# Designing a minibinder against bacterial cytochrome c

Target, bacterial cytochrome c: MQNQPIHFGPNGTAPRSHALARLVVLGAGLAASCGGGGGGDRLTKEELIAQGDAICKKHRDKFEAIDFPKTDPTSPETSDEVLEQFGGALDQGVTIFRDQIGELRDLNPPEDFEEAYDGAMDGLDGAVDSLDEAAGAAHDADRDKLREALDESNRRGEAADKVARDYGFQVCGAES

Starting binder: MKSFAEKFYDLAKDVKEKGVTDREELRKLARKHFPGMGPVRQLAFVLMSRNRELVDKVLERMK

The predicted pose of the binder on its target:
């Protein structure tokens, strides 16, 4: 523990706290359900929307910067080589979306929205898992599997879109 | 349930018929045709936003 001078003022037992630094974090993680990490901890509706939309906009901008091949990935005219390039671009998209979901899950929604919010995040995880399957299919030039995975990815995002739109997100659900 | 290919065709048709050139109008159309929040809607947007020839090729292939 390189930066524990403050941490271990009462350091008679601190060495065991080292080994428990991760456990103290786990203990704090256990308390997080009680204290959520920050005084009052839960965001208001307006704060959740503003912070969530900022996260969604940031990651949308990253996704739009990906250099996708200029092709219809479902076209039989798209070559195997171009599909493999498309798979590489999809891999980048998967990473961006997993990072987005992680940042969104770090937000602490109002108590009365928590269940719906967590369900929306689970739906987005499913949509990204299917996108990852699409990336694998594109790498393999498996056009049938690519199409099926894209269909499933879109379908898995429908419940999350409804939740976001109904709650009032302007970027996450609107994707504008 | 419409497939990705069918939804992509419908998006291309709307883009062509409405003469959409504005990114925000295109996002709106992408949301209309791809109601699933997440990467596939954004993918459809990116593909349509960068390649006008793709719109015509999609419409030609699916008619």
């Amino acid at each position: 523990m390189q930066n524990q001078p403050i941490h271990f003022g009462p350091n008679g037992t601190a060495p065991r706290s080292h080994a428990l630094a991760r456990l103290v974090v786990l203990g704090a993680g256990l308390a997080a359900s009680c204290g959520g990490g920050g005084g009052g901890d839960r965001l208001t509706k307006e704060e959740l929307i503003a912070q969530g939309d900022a996260i969604c906009k940031k990651h949308r901008d990253k996704f739009e910067a990906i250099d996708f091949p200029k092709t219809d990935p479902t076209s039989p005219e798209t070559s195997d080589e171009v599909l493999e390039q498309f798979g590489g671009a999809l891999d980048q998209g998967v990473t961006i979306f997993r990072d987005q979901i992680g940042e969104l899950r770090d937000l602490n929604p109002p108590e009365d929205f928590e269940e719906a919010y967590d369900g929306a995040m689970d739906g987005l995880d499913g949509a990204v898992d299917s996108l990852d399957e699409a990336a694998g299919a594109a790498h393999d030039a498996d056009r049938d599997k690519l199409r099926e995975a894209l269909d499933e990815s879109n379908r898995r995002g429908e419940a999350a879109d409804k939740v976001a739109r109904d709650y009032g997100f302007q970027v996450c659900g609107a994707e504008s | 349930m419409k497939s990705f290919a069918e939804k992509f065709y419908d998006l291309a048709k709307d883009v062509k018929e409405k003469g959409v050139t504005d990114r925000e109008e295109l996002r709106k159309l992408a949301r209309k045709h791809f109601p699933g929040m997440g990467p596939v809607r954004q993918l459809a947007f990116v593909l349509m936003s960068r390649n006008r020839e793709l719109v015509d090729k999609v419409l030609e292939r699916m008619k």

All structures and binding outcomes here are computed predictions, not measurements.

## Design 1

The starting binder, the first parent, changes M to K at position 37, P to A at 39 and R to K at 50. Predicted affinity is lower. Loop residue 37 trades packing on target L124, A160 and C172 for a salt bridge to E158. In binder helix 3, A39 no longer reaches target L131, and K50 loses arginine's hydrogen bonds to the target backbone. The new bridge probably cannot repay these losses.

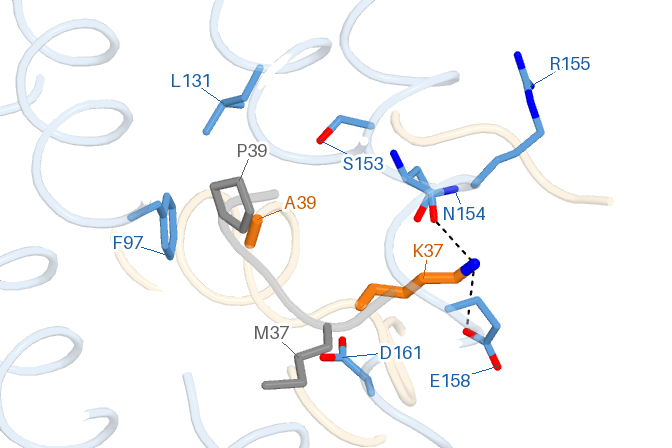
M37K and P39A near target F97, L131 and E158, with old side chains gray, new ones orange and target residues blue. Throughout, dashed lines are the polar contacts of just the one model drawn; a bond that most other predictions lack is treated as absent in the text.

## Design 2

Changing L to F at position 43, F to A at 45 and L to Q at 54 ranks far worse. In the parent, L43 nestles against target F63, F68 and F86, while F45 touches target E64 and L54 meets target T71 and D72. No reliable complex emerges, so crowding by the larger residue 43 is only a possibility.

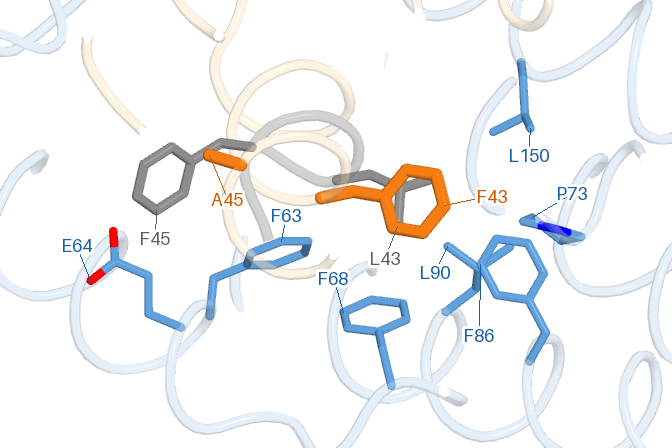
L43F and F45A near target F63, E64, F68 and F86.

## Design 3

With F to E at position 34, V to A at 46 and R to E at 61, the binder is predicted to bind far worse. The parent's F34 rests on target N154, V46 on target F63 and E64, and R61 forms a salt bridge with target D72. The variant's placement is uncertain, but glutamate could repel that aspartate.

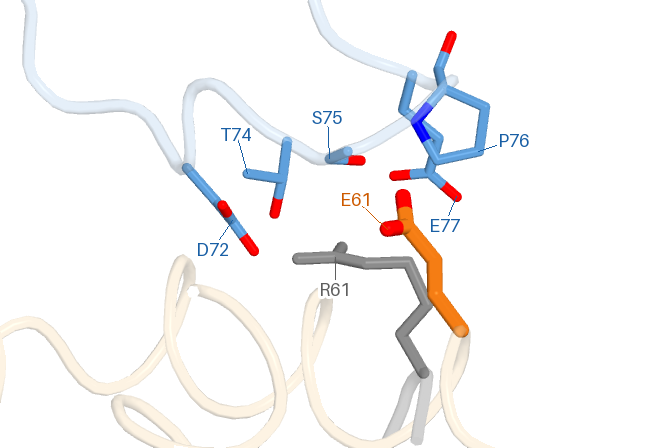
R61E overlaid on the parent's pose, near target D72 and S75.

## Design 4

Mutating R to M at position 23, R to F at 31 and L to F at 47 lowers predicted affinity. Binder helix 2 loses the salt bridge from position 23 to target E64 and the hydrogen bond from 31 to target G173. Binder F47 touches target P73 and F86 just as leucine does, apparently offering little compensation.

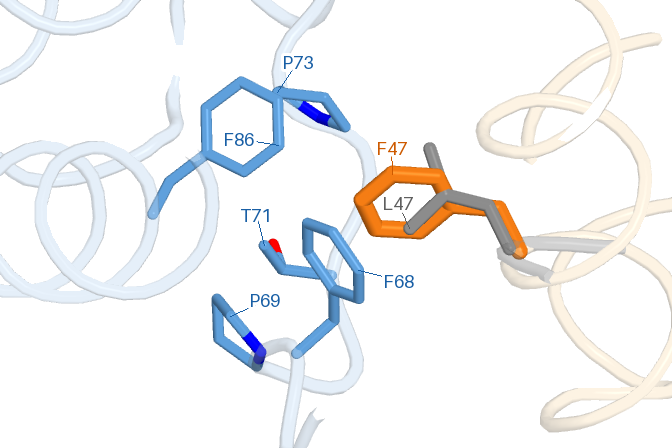
L47F near target F68, P73 and F86.

## Design 5

This design carries F to M at position 4, R to H at 27 and R to N at 61, and ranks far worse. In binder helix 1, M4 keeps phenylalanine's neighbors. However, binder H27 reduces a salt bridge with target E64 to a hydrogen bond, and N61 only grazes target D72. Weaker charge pairing is a plausible cause.

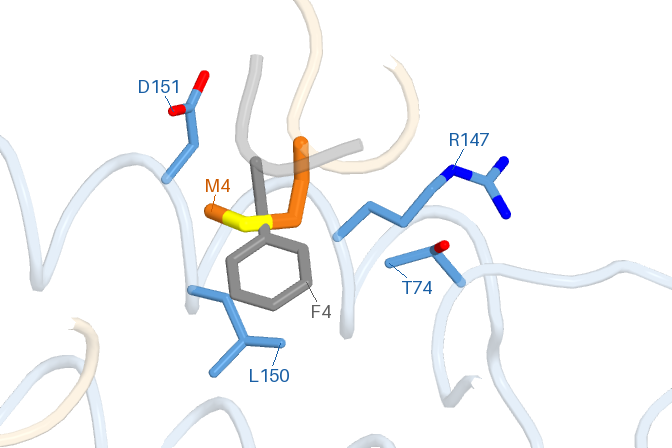
F4M near target T74, L150 and D151.

## Design 6

After F to I at position 4, R to K at 27 and V to Y at 40, predicted affinity is far lower. The parent's compact V40 sits against L150, S153 and N154 on a target helix. Tyrosine may be too large there, though no dependable structure separates its effect from the others.

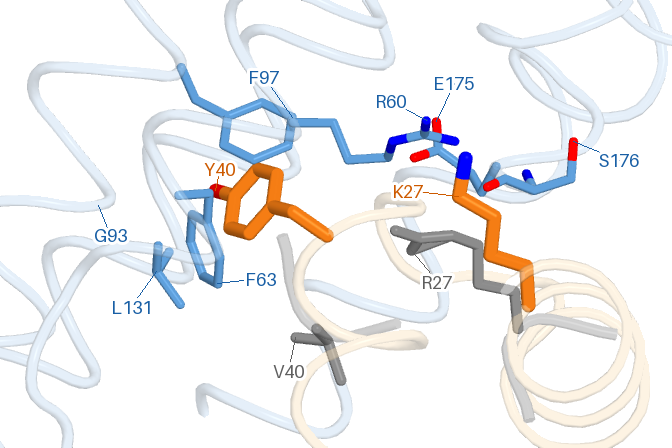
V40Y and R27K overlaid on the parent's pose, near target R60, F63 and F97.

## Design 7

Combining F to W at position 8, Q to K at 42 and R to I at 61 ranks far worse. The binding mode is unresolved. In the parent, F8 and R61 both meet target D72, whose charge isoleucine cannot balance. Binder Q42 lies against target R60, F63 and F97, a potentially awkward place for a positive charge.

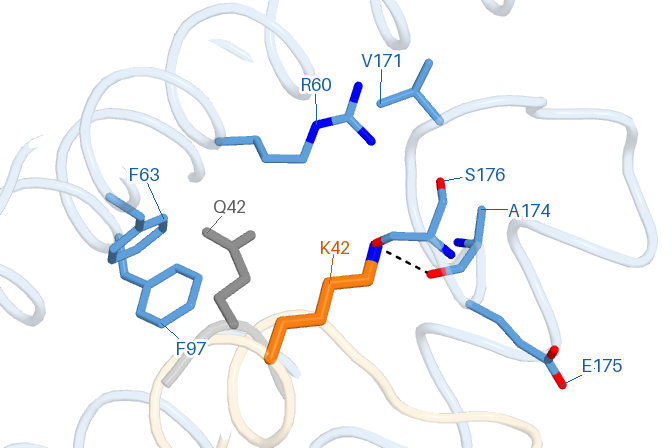
Q42K near target R60, F63 and F97.

## Design 8

The mutations are R to F at position 23, G to D at 36 and R to H at 61. Predicted binding is far worse, with no trustworthy placement. The replaced arginines pair with target E64 and D72 in the parent. The backbone of binder G36 hydrogen-bonds to target N154, and aspartate might distort that loop.

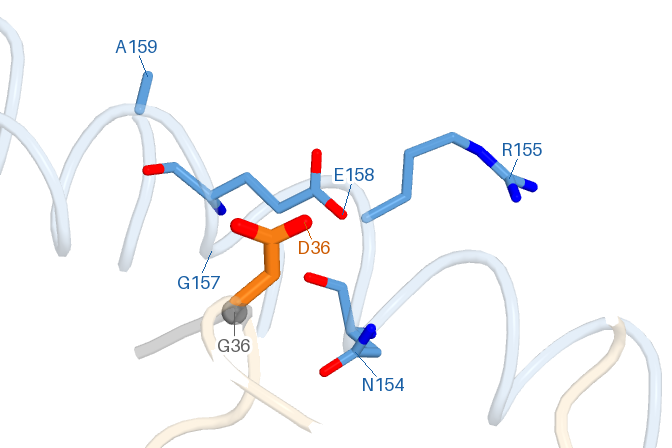
G36D overlaid on the parent's pose, near target N154 and E158.

## Design 9

Introducing E to R at position 24, R to K at 31 and L to Y at 43 gives far lower predicted affinity. The parent's E24 has no stable partner, while its R31 bonds to the backbone of target G173. The complex is uncertain, but tyrosine at 43 would push extra bulk and a hydroxyl among the target's phenylalanines.

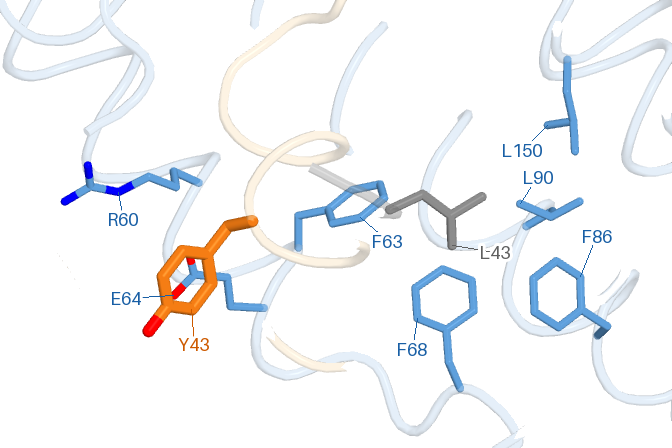
L43Y overlaid on the parent's pose, near target F63, F68 and F86.

## Design 10

A binder with R to N at position 41, Q to R at 42 and R to A at 61 ranks far worse. It gives up the side chains that form salt bridges with target D161 and D72, and may place a like charge beside target R60. Without a credible complex, these remain suggested causes.

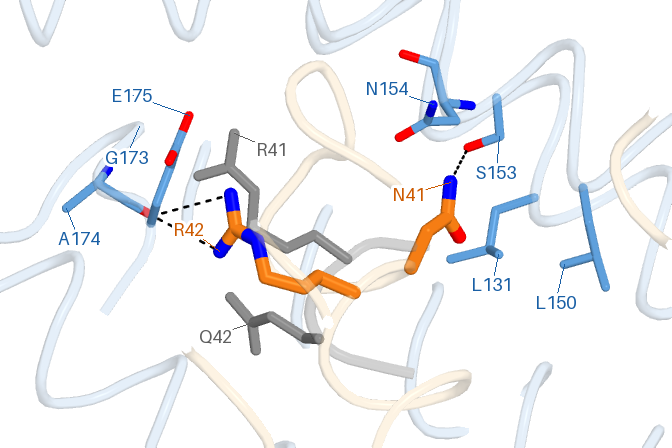
Q42R and R41N near target N154, G173 and E175.

## Design 11

Next come F to Q at position 34, R to I at 41 and F to K at 45, and predicted affinity is far lower. No clear arrangement emerges. Losing the rings that lie against target N154 and E64, along with the charge facing target D161, could account for the drop.

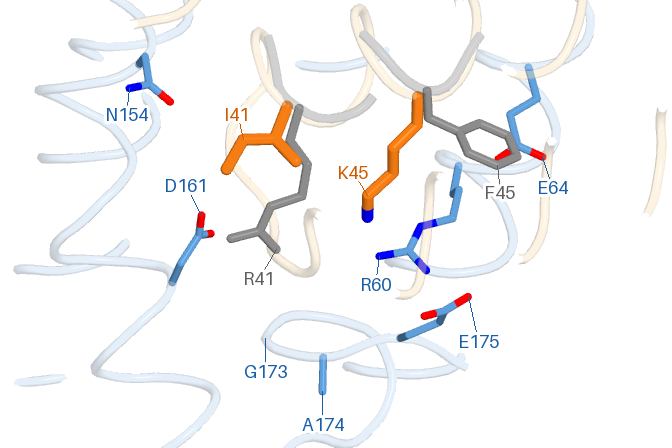
R41I and F45K near target E64, D161 and G173.

## Design 12

Substituting F to V at position 4, F to M at 34 and P to E at 35 ranks far worse. The docking is unreliable, but valine may be too short to span target T74 and L150. Binder P35 lies against target E158 in the parent, so glutamate could also bring repulsion.

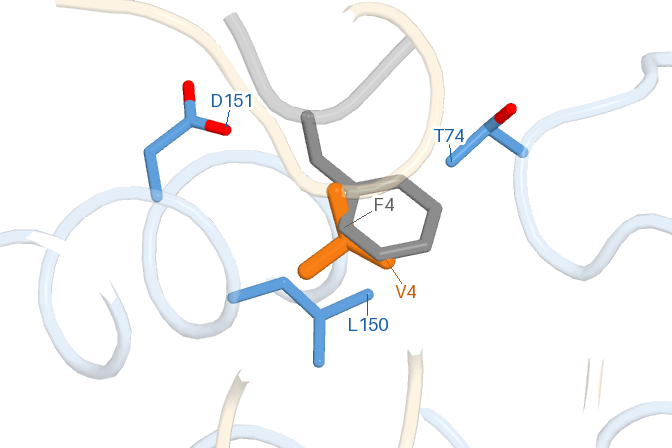
F4V overlaid on the parent's pose, near target T74, L150 and D151.

## Design 13

With Q to K at position 42, F to L at 45 and R to S at 61, the design is predicted to bind far worse. Binder K42 gains a salt bridge to target E175, and L45 still touches target E64. Binder S61, however, scarcely reaches target D72, and L43 loses target F63. These losses may outweigh the new pairing.

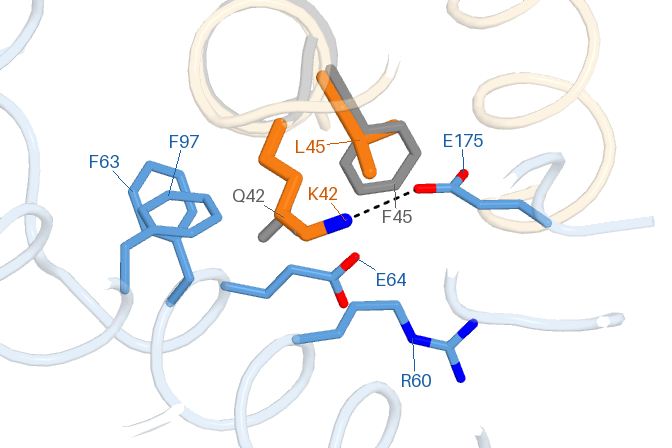
Q42K and F45L near target F63, E64 and E175.

## Design 14

Changing P to I at position 39, N to H at 51 and M to R at 62 raises predicted affinity. Binder I39 keeps target F97 and L131 and adds A127 and V128, plausibly filling a hydrophobic patch that proline and alanine cover less fully. In the following binder loop, H51 extends hydrogen bonding from the backbone of target K70 to those of F68 and P69. Binder R62 makes no lasting contact. All three mutations pass into the new parent, replacing the starting binder.

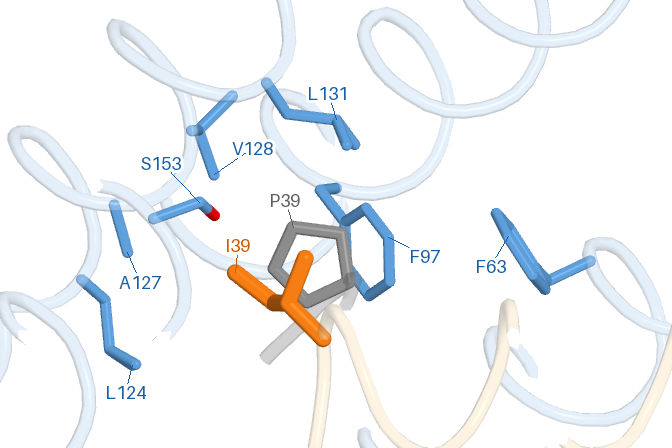
P39I near target F97, A127, V128 and L131.

## Design 15

The parent receives P to Q at position 35, R to L at 50 and H to W at 51, and the result ranks far worse. Binder P35 contributes little contact, but R50 now pairs with target D67, which leucine cannot do. Tryptophan may also fit poorly against the target loop that histidine binds, although the variant's geometry is uncertain.

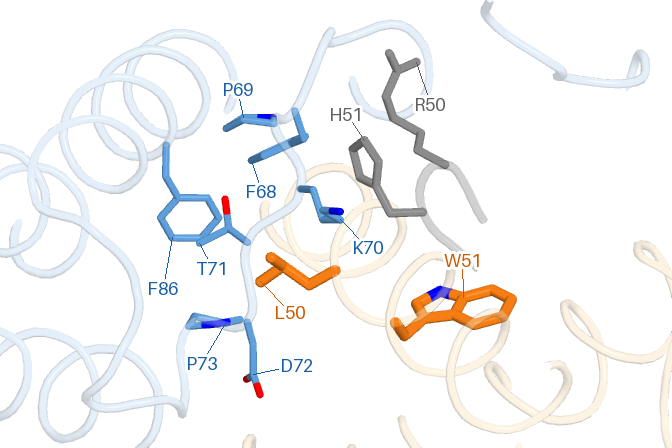
R50L and H51W overlaid on the parent's pose, near target F68, P69 and K70.

## Design 16

Combining K to M at position 7, V to T at 40 and R to Q at 50 ranks better. Binder M7 gives up a hydrogen bond to target N154, while T40, similar in size to valine, supplies one. Binder Q50 exchanges the salt bridge for hydrogen bonds to the backbone of target E64, I66 and F68. Its amide, both donor and acceptor, may suit this stretch, though no mutation is tested alone. All three are kept.

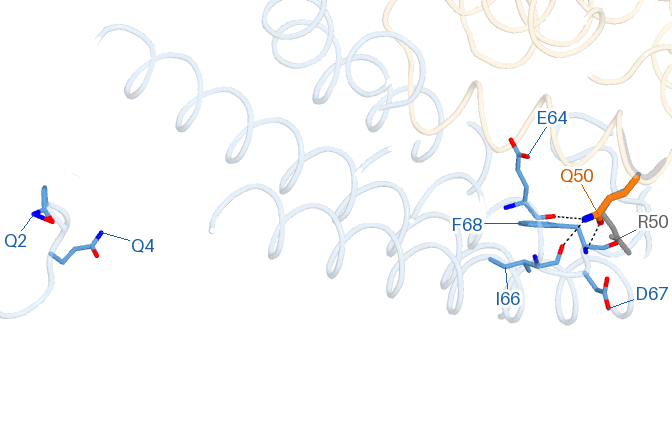
R50Q near target E64, I66, D67 and F68.

## What the target wants

Design 16 is the best overall and is predicted to bind far better than the start. It carries M7, I39, T40, Q50, H51 and R62.

Final binder: MKSFAEMFYDLAKDVKEKGVTDREELRKLARKHFPGMGITRQLAFVLMSQHRELVDKVLERRK

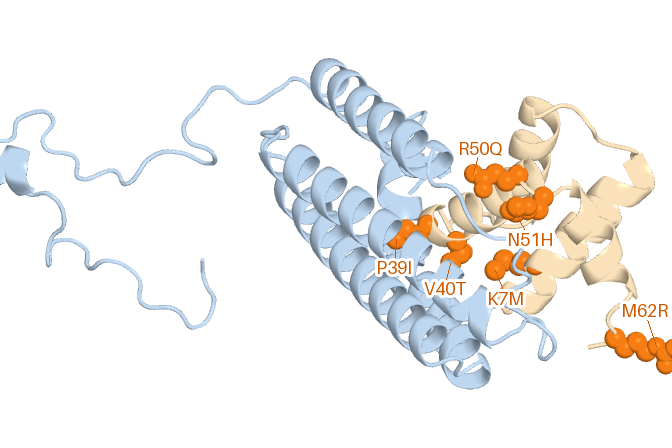
The final complex, with the target pale blue, the binder pale orange and side chains that differ from the start as orange spheres.

The predictions favor an interface built around binder helix 3. It needs a branched hydrophobic residue at 39 for the target patch around F97 and L131, and aliphatic residues at 43, 46 and 47 for target F63, F68 and F86. Binder F4 and F8 add aromatic packing on target P73 and T74.

Around this core, the favored binder residues are a small T40 facing target N154, a neutral Q42, and Q50 and H51 to hydrogen-bond with the target backbone. Arginines at binder positions 23, 27 and 61 pair with target E64 and D72.

Because mutations come in groups, individual blame is an inference. Still, the predictions argue against aromatic residues at binder positions 40 and 43, positive charge at 42, and replacing F4, F34, R41, F45 or R61.